Editing an antibody against a VRR-NUC domain-containing protein

The target, a VRR-NUC domain-containing protein: MERERDIEKYLKAQVEEMGGLFMKFVSPGNDGVPDRIAIMPGGHVWFVELKTSKGRTTAIQEWQIEQLKKRDVPAIVVKGMIGARVFIETLRDEQDGLL

The starting antibody Fv: VH: EVQLVESGGGLVQPGRSLRLSCTASGFTFSKYAMSWVRQAPGKGLEWVAEIRKRRRRYHTEYAESVKGRFTISRDDSKSIVYLQMNSLRTEDTALYYCTRDMIYYADDYTVNDNDDDVWGKGTTVTVSS VL: DIQMTQSPSSVSASVGDRVTITCRASQSVVFFLNWYQQKPGKAPKLLIYAASNLASGVPSRFSGSGSGTDFTLTISSLQPEDFASYFCQQFNSAPYTFGGGTKVEME

Computed backbone of the complex, before any changes:
Amino acid sequence: MERERDIEKYLKAQVEEMGGLFMKFVSPGNDGVPDRIAIMPGGHVWFVELKTSKGRTTAIQEWQIEQLKKRDVPAIVVKGMIGARVFIETLRDEQDGLL
Amino acid sequence: EVQLVESGGGLVQPGRSLRLSCTASGFTFSKYAMSWVRQAPGKGLEWVAEIRKRRRRYHTEYAESVKGRFTISRDDSKSIVYLQMNSLRTEDTALYYCTRDMIYYADDYTVNDNDDDVWGKGTTVTVSS
Amino acid sequence: DIQMTQSPSSVSASVGDRVTITCRASQSVVFFLNWYQQKPGKAPKLLIYAASNLASGVPSRFSGSGSGTDFTLTISSLQPEDFASYFCQQFNSAPYTFGGGTKVEME
């Protein structure tokens, strides 16, 4: 069974291999904020909402992501192991200057 | 409708060359990695080669059995992927499938669940004296 | 190269049977393993992606499990249309190798 903790472990390992930090994010009093931050070399910060392949974002989570995007802050829902791999490929492409 | 159509197969003698083509339609070709997979008569599947999208500098990978003899390439303007097969051997005899890889780039920082694979019908290559 | 060892190579079964097919990788592929079904004269069709996710339009009697090196495809109650060959494929790292296949045939 695909579990959120296994996806997180993969993401953390890959982000750290790229020289980044993958951390929990908590904002007391602000429901639905993305629960992870990826901080990449060069000062690139991503807010990440992590879900299994069957997981769904709540309305408040979607609203929080939209608020970040409106302010040009990268925010993403990473869904499942495939989503995690796609996100890591995206980070790698940006690091290489391909995006 | 999403389609992949392979062509260019045929009967050739060992040591000769063939070029396979795969024409794609119904999707944004440039956003996907593409692969060739082959299947010898009555045998299992063997991955042959992959070519990544332009944003990955068209990076290529090959199975060891074909490295140095086969070259995968693509023309995004025509939505075609090619397999140039040189120094063909009898063990290259197979049905060659063109495939669209499942992994694709998310455009808008939203990672999409892409669970659809696409395979062509294949084109037959027979290498025999 | 990551070798994929698939077993059994064939199984004889009846409609209604539970069928289990295993795939073992020579090194960890994390969760990056697909299962395909192939009927004679047809291209393979994706059943399960990333170890346990059901592909679109695939019946719920198909399920996948495992991670790392050991993976299982299960058909909970075999149907007439399920007599086919099944292949695993790892996509953790190139070359993206397939297992040798399992032929599920009528007893």

The prefixes H: and L: mark the antibody's heavy and light chains, and residues without a prefix belong to the target. Numbering runs sequentially along each chain. All structures and binding effects here are computed predictions, not laboratory measurements.

The site is largely helical. At the start, the light chain covers Tyr10, Met81, Ile82 and Arg85. The third heavy-chain loop, CDR-H3, lies against Trp46, Ile76, Val86 and Thr90, while arginines in CDR-H2 form salt bridges with Glu89 and Asp93. Each step edits the working design, meaning the best one so far, and is compared with it.

1. What does L:Tyr49Trp do? Prediction: the variant scores below the starting design, which stays in place. This framework tyrosine rests against Ile82, and with tryptophan the antibody has no reliably modelled position on the target. The larger ring may not fit the space beside Ile82.

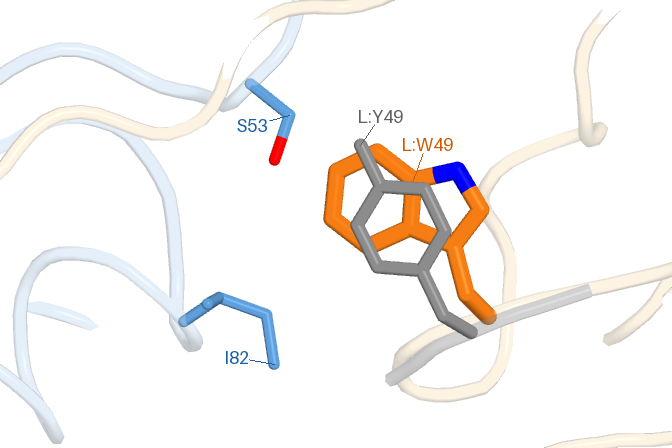
L:Tyr49Trp near Ser53 and Ile82, with the old side chain in gray, the new one in orange and target residues in blue. Dashes in these pictures mark polar contacts in a single prediction; some don't hold up in repeat predictions, and the text doesn't count them.

2. How do H:Thr110Tyr, L:Ser52Lys and L:Asn53Tyr fare together? Prediction: binding is far weaker, and the set is dropped. Beforehand, L:Asn53 hydrogen-bonds to the target's Ser53, while H:Thr110 only grazes Lys69 and Ile76, and L:Ser52 just reaches Glu2. Two bulky tyrosines could crowd the interface, but the new complex is too uncertain to assign blame.

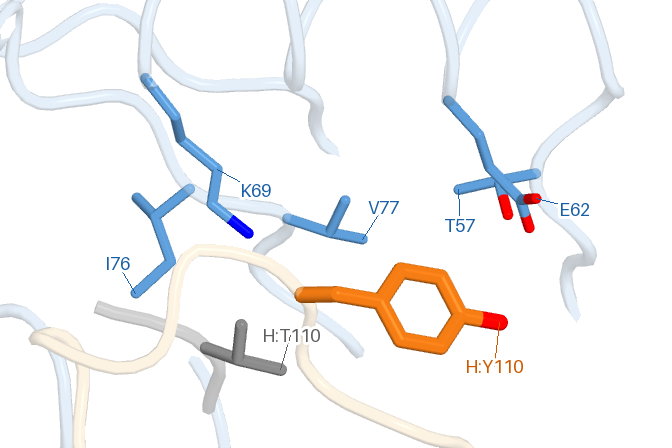
H:Thr110Tyr with target residues including Lys69, Ile76 and Val77.

3. What about H:Arg56His with L:Asn53Leu? Prediction: the pair scores below the working design and is set aside. H:Arg56 normally forms a salt bridge with Asp93, which a shorter, mostly neutral histidine is unlikely to preserve. Leucine's side chain cannot replace the hydrogen bond to Ser53. Either loss could matter, though there is no dependable structure to check.

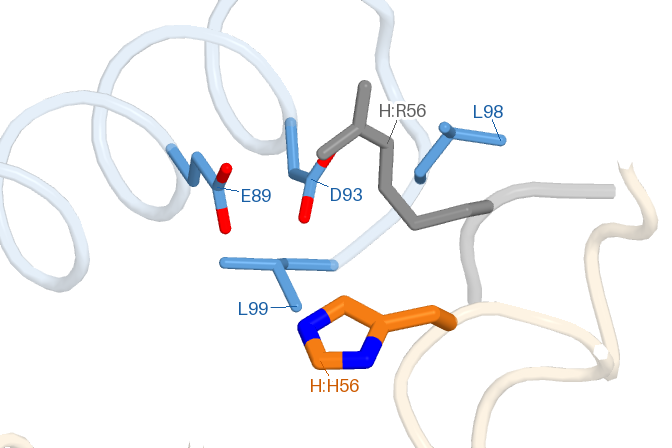
H:Arg56His alongside Glu89, Asp93, Leu98 and Leu99.

4. What follows from H:Tyr105Phe, L:Phe32Asp and L:Ser52Thr? Prediction: much weaker binding, so none is kept. In the working design, H:Tyr105 leans on Thr90 and Leu99, and L:Phe32 nestles among Tyr10, Met81 and Arg85. Swapping that phenyl ring for a small, charged aspartate is a plausible cost, but the edits come together and the variant cannot be placed with confidence.

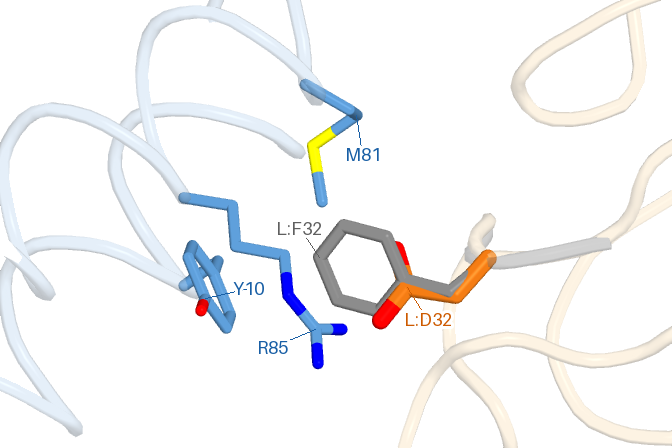
L:Phe32Asp among Tyr10, Met81 and Arg85, with the variant laid onto the earlier design's pose.

5. Does H:Ile103Tyr change anything? Prediction: it scores about level with the working design, and isoleucine stays. The isoleucine only brushes Arg85 and Val86, whereas tyrosine settles against Val86. Elsewhere, L:Ser52 gains a hydrogen bond to the backbone of Glu2. These added contacts bring no clear predicted benefit.

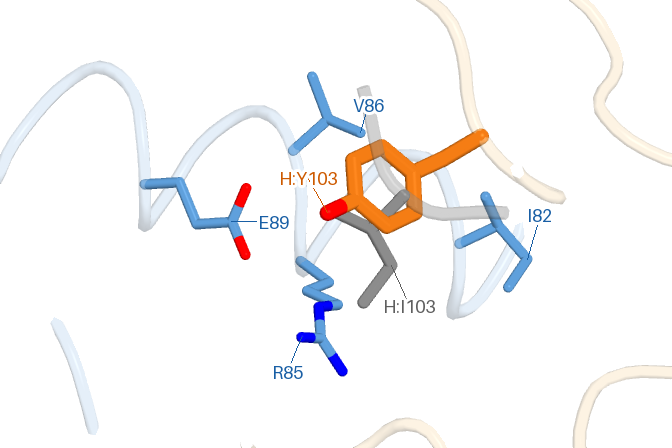
H:Ile103Tyr beside Ile82, Arg85, Val86 and Glu89.

6. What happens with L:Phe32Val alone? Prediction: binding is weaker, and phenylalanine is retained. Valine is still hydrophobic, but it is probably too short to span Tyr10, Met81 and Arg85 as the ring does. Although the variant's contacts are unresolved, this single edit suggests that size and shape matter here as well as greasiness.

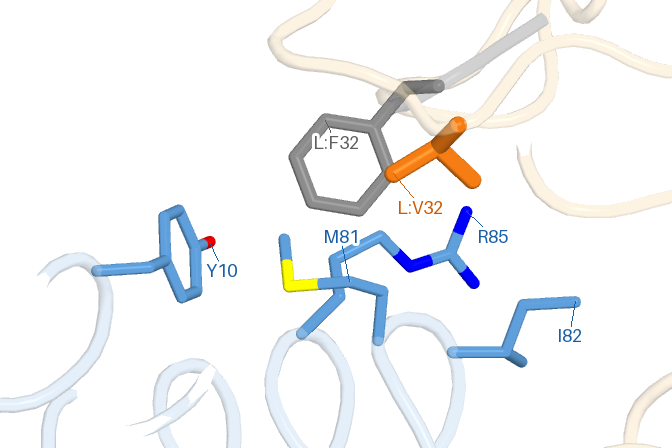
L:Phe32Val with Tyr10, Met81, Ile82 and Arg85.

7. How does the site take H:Tyr105Trp, H:Val111Phe and L:Ala50Phe? Prediction: the trio scores far below the working design and is discarded. All three enlarge side chains already touching the target: H:Tyr105 at Thr90 and Leu99, H:Val111 at Ile76, Gly83 and Val86, and L:Ala50 at Ile82. No trustworthy arrangement emerges, so overcrowding is a reasonable guess only.

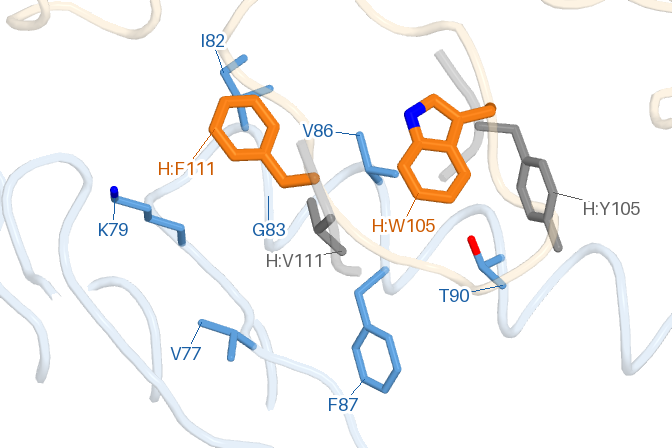
H:Val111Phe and H:Tyr105Trp near Gly83, Val86, Phe87 and Thr90, with the variant superimposed on the earlier design's pose.

8. What is the effect of H:Arg57Asn, H:Tyr105His and L:Tyr96Trp? Prediction: binding is essentially unchanged, and the working design stands. Asparagine keeps only a faint version of the arginine's contact with Leu98, and histidine lets go of Thr90 and Leu99. Either ring at L:96 merely skims Arg85. Meanwhile H:Tyr109 picks up Thr90 and H:Val111 loses Val86. The lost contacts may be worth little, or the changes may offset one another.

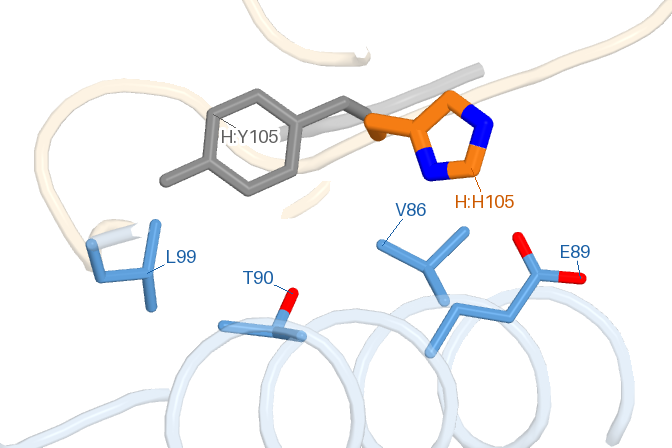
H:Tyr105His near Val86, Glu89, Thr90 and Leu99.

9. Where do H:Asp108Glu, L:Phe32His and L:Ala50Met lead? Prediction: to far weaker binding, so they go no further. H:Asp108 has only a glancing contact with Lys69, but the other two positions face the hydrophobic patch around Met81 and Ile82. A more polar ring and a longer side chain might both disturb that patch. The uncertain model cannot separate their effects.

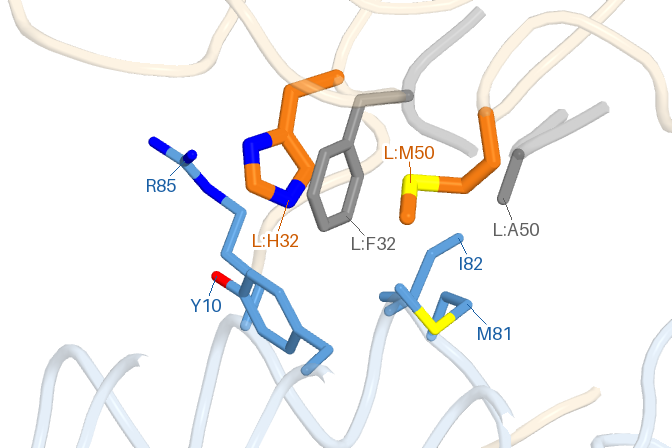
L:Phe32His and L:Ala50Met with Tyr10, Met81, Ile82 and Arg85.

10. What if L:Asn53Leu is paired with L:Phe91Val? Prediction: the working design scores above this variant and remains. L:Phe91 lies against Ile82 and Arg85, and its backbone hydrogen-bonds to Arg85. Valine offers less surface, and leucine again removes the group that bonds to Ser53. Both could contribute, though how the variant sits is unclear.

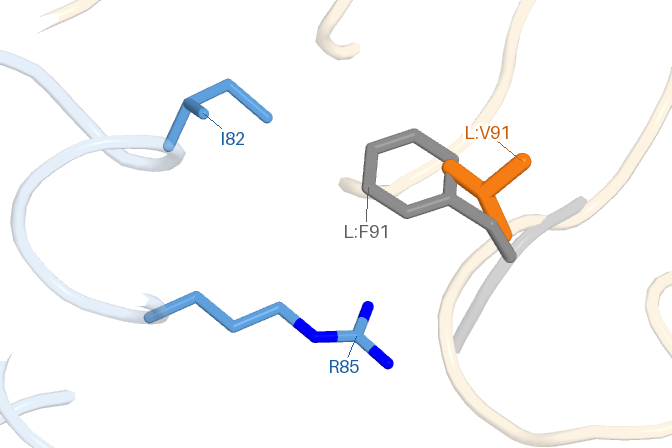
L:Phe91Val next to Ile82 and Arg85.

11. How does L:Phe91Glu do by itself? Prediction: it scores below the working design and is not adopted. The backbone hydrogen bond to Arg85 survives, but the packing against Ile82 and Arg85 disappears, and no salt bridge takes its place. This position seems to need hydrophobic surface more than a charge opposite to the nearby arginine's.

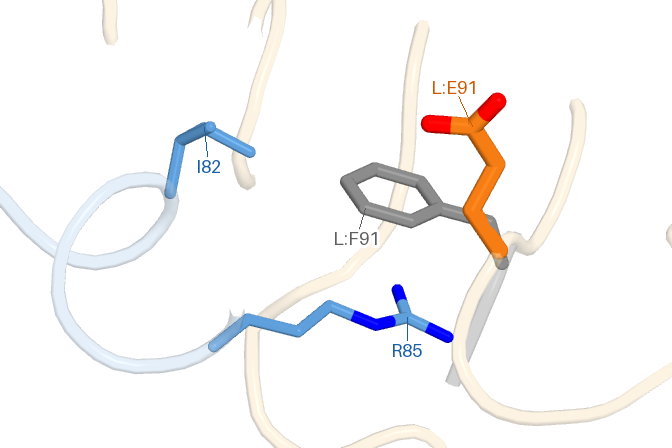
L:Phe91Glu next to Ile82 and Arg85.

12. And L:Phe31Ser? Prediction: binding is stronger, and this becomes the working design. Phenylalanine in this CDR-L1 position touches both Asp6 and Met81, while serine keeps only Met81. On the heavy chain, H:Tyr105 gains contact with Val86. A bulky ring may be a poor neighbour for Asp6, whose charged group favors being surrounded by water.

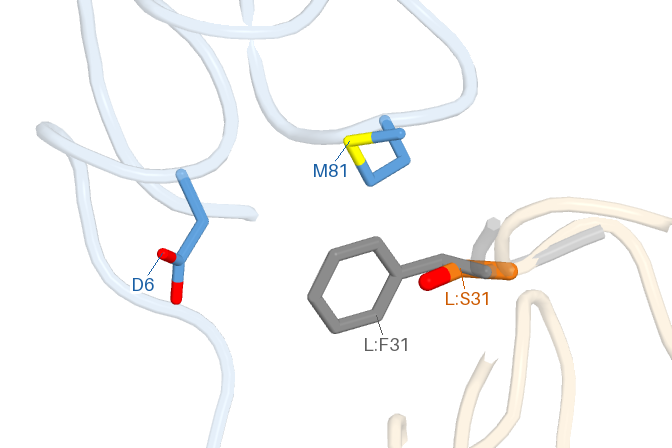
L:Phe31Ser beside Asp6 and Met81.

13. What comes of H:Tyr105Ala with L:Ser52Lys? Prediction: the pair scores above the working design, and both edits carry forward. Alanine gives up the tyrosine's contact with Val86. Lysine rests on Met1, where serine hardly reaches Met1 or Glu2. Its neighbours also engage: L:Tyr49 meets Ser53, L:Asn53 hydrogen-bonds to Glu2, and the backbone of L:Leu54 bonds to the target's Lys54. Closer seating of CDR-L2 may explain the gain, but neither edit is tested alone.

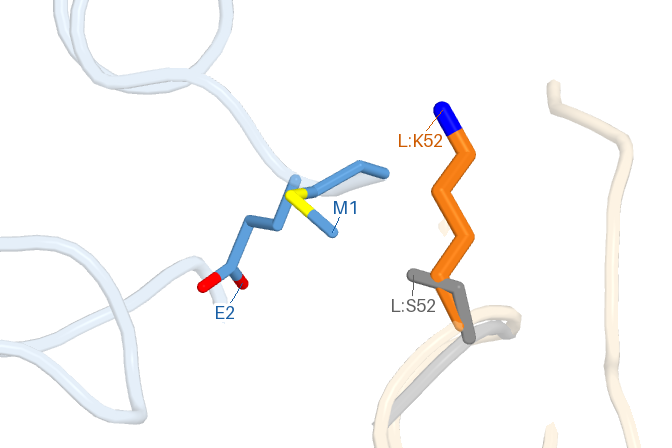
L:Ser52Lys with Met1 and Glu2.

14. How do H:Asp108Asn and L:Ser31Tyr compare? Prediction: binding is weaker, so both are left behind. Neither residue at H:108 holds a lasting contact with the target. Tyrosine puts a ring back against Asp6 while still touching Met81, and the contacts of L:Tyr49 with Ser53 and L:Leu54 with Lys54 vanish. This agrees with step 12 in suggesting that an aromatic is unwelcome at L:31, although the heavy-chain edit may contribute.

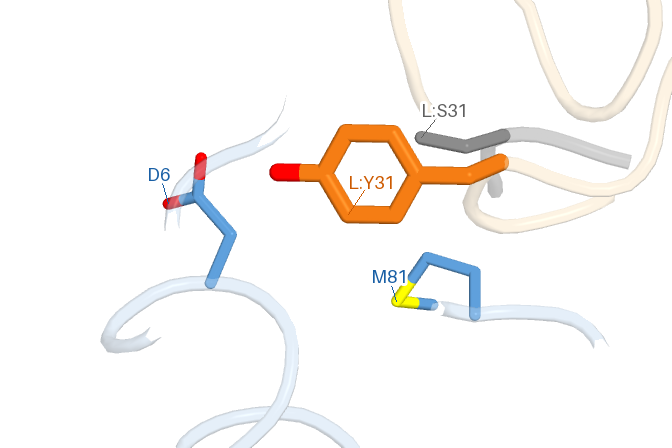
L:Ser31Tyr beside Asp6 and Met81.

15. What do H:Ala33Trp, H:Thr110Ile and H:Asp117Leu produce? Prediction: the variant scores above the working design and replaces it. Tryptophan in CDR-H1 reaches Glu89, where alanine has no stable contact. H:110 trades light touches on Val77 and Lys79 for one on Lys69, and H:117 has no steady partner before or after. The antibody also shifts. H:Arg55 gains a salt bridge with Asp93 and contact with Leu98, while H:Arg52 loses its bridge to Glu89 and H:Arg57 releases Leu98. The benefit could come from the new ring, the rearrangement or both.

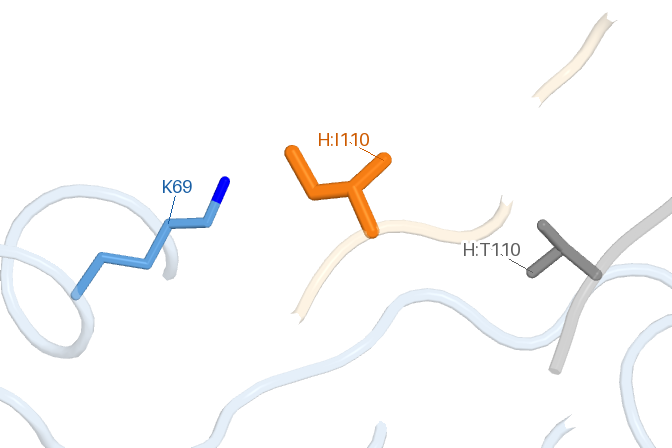
H:Thr110Ile near Lys69, with the old binder laid onto the new pose.

16. What results from H:Tyr104Asn with H:Val111Ala? Prediction: weaker binding, and the working design is unchanged. Tyrosine sits against Val86, which asparagine scarcely reaches. As the antibody shifts, alanine moves in against Gly83, Val86 and Phe87 and forms backbone hydrogen bonds with Val77 and Lys79, whereas valine only grazes Val77. H:Tyr109 and H:Asp113 gain contacts too. However, H:Arg55 loses its salt bridge to Asp93, and both it and H:Arg56 leave Leu98. The losses apparently outweigh the gains.

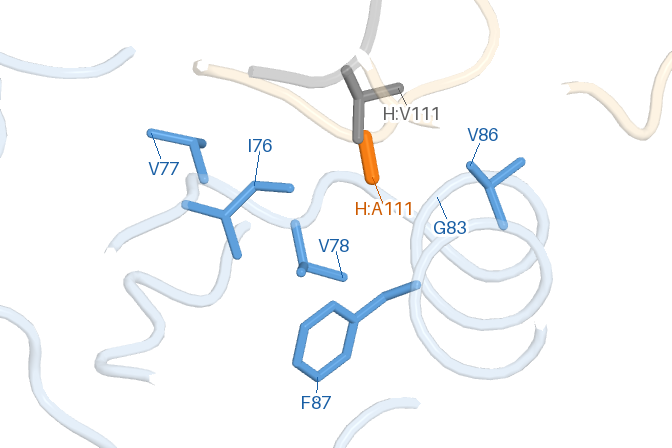
H:Val111Ala with target residues including Val77, Gly83, Val86 and Phe87.

The best design overall comes from step 15. It carries H:Ala33Trp, H:Tyr105Ala, H:Thr110Ile, H:Asp117Leu, L:Phe31Ser and L:Ser52Lys. It scores far above the start, and its interface is predicted with confidence.

Its sequence: VH: EVQLVESGGGLVQPGRSLRLSCTASGFTFSKYWMSWVRQAPGKGLEWVAEIRKRRRRYHTEYAESVKGRFTISRDDSKSIVYLQMNSLRTEDTALYYCTRDMIYAADDYIVNDNDDLVWGKGTTVTVSS VL: DIQMTQSPSSVSASVGDRVTITCRASQSVVSFLNWYQQKPGKAPKLLIYAAKNLASGVPSRFSGSGSGTDFTLTISSLQPEDFASYFCQQFNSAPYTFGGGTKVEME

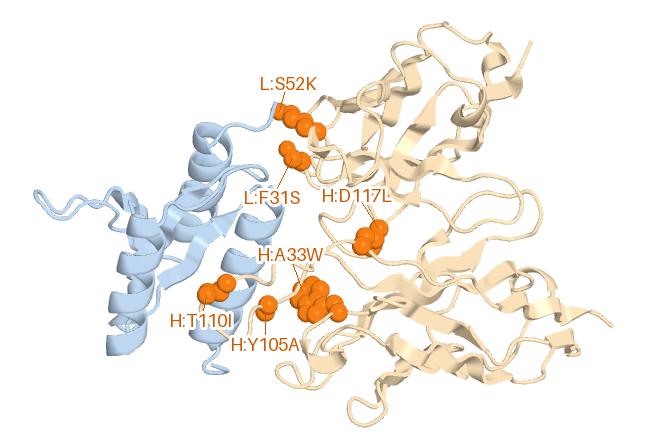
The whole final complex, with the target in pale blue, the binder in pale orange and side chains that differ from the start as orange spheres.

On the light chain, the predictions favor a closely fitted hydrophobic cover for Tyr10, Met81, Ile82 and Arg85. Single edits support phenylalanine at L:32 over valine, phenylalanine at L:91 over glutamate, and tyrosine at L:49 over tryptophan. L:Ala50 also meets Ile82, and the backbone of L:Asn92 bonds to Arg85. At the rim, a small polar residue suits L:31. Keeping L:Ala50 small and L:Asn53 available to hydrogen-bond looks prudent, though these positions are only changed alongside others.

On the heavy chain, the favored design sets H:Arg55 and H:Arg56 against Asp93 and Leu98, with H:Arg56 also bridging to Asp96. Arginine suits this stretch because it offers both a positive tip and a long nonpolar stem. H:Trp33 and H:Ala105 meet Glu89, H:Met102 and H:Ile103 cover Ile82, H:Tyr104 rests on Val86, H:Ala106 holds Thr90, and H:Tyr109 lies against Trp46, Lys69 and Pro74. These preferences are less certain, since they rest on grouped edits and modelled contacts.

The predictions argue against shrinking or charging the central light-chain phenylalanines, placing an aromatic ring beside Asp6, enlarging the light-chain residues over Ile82, or giving up the salt bridges to Asp93 in exchange for contacts elsewhere.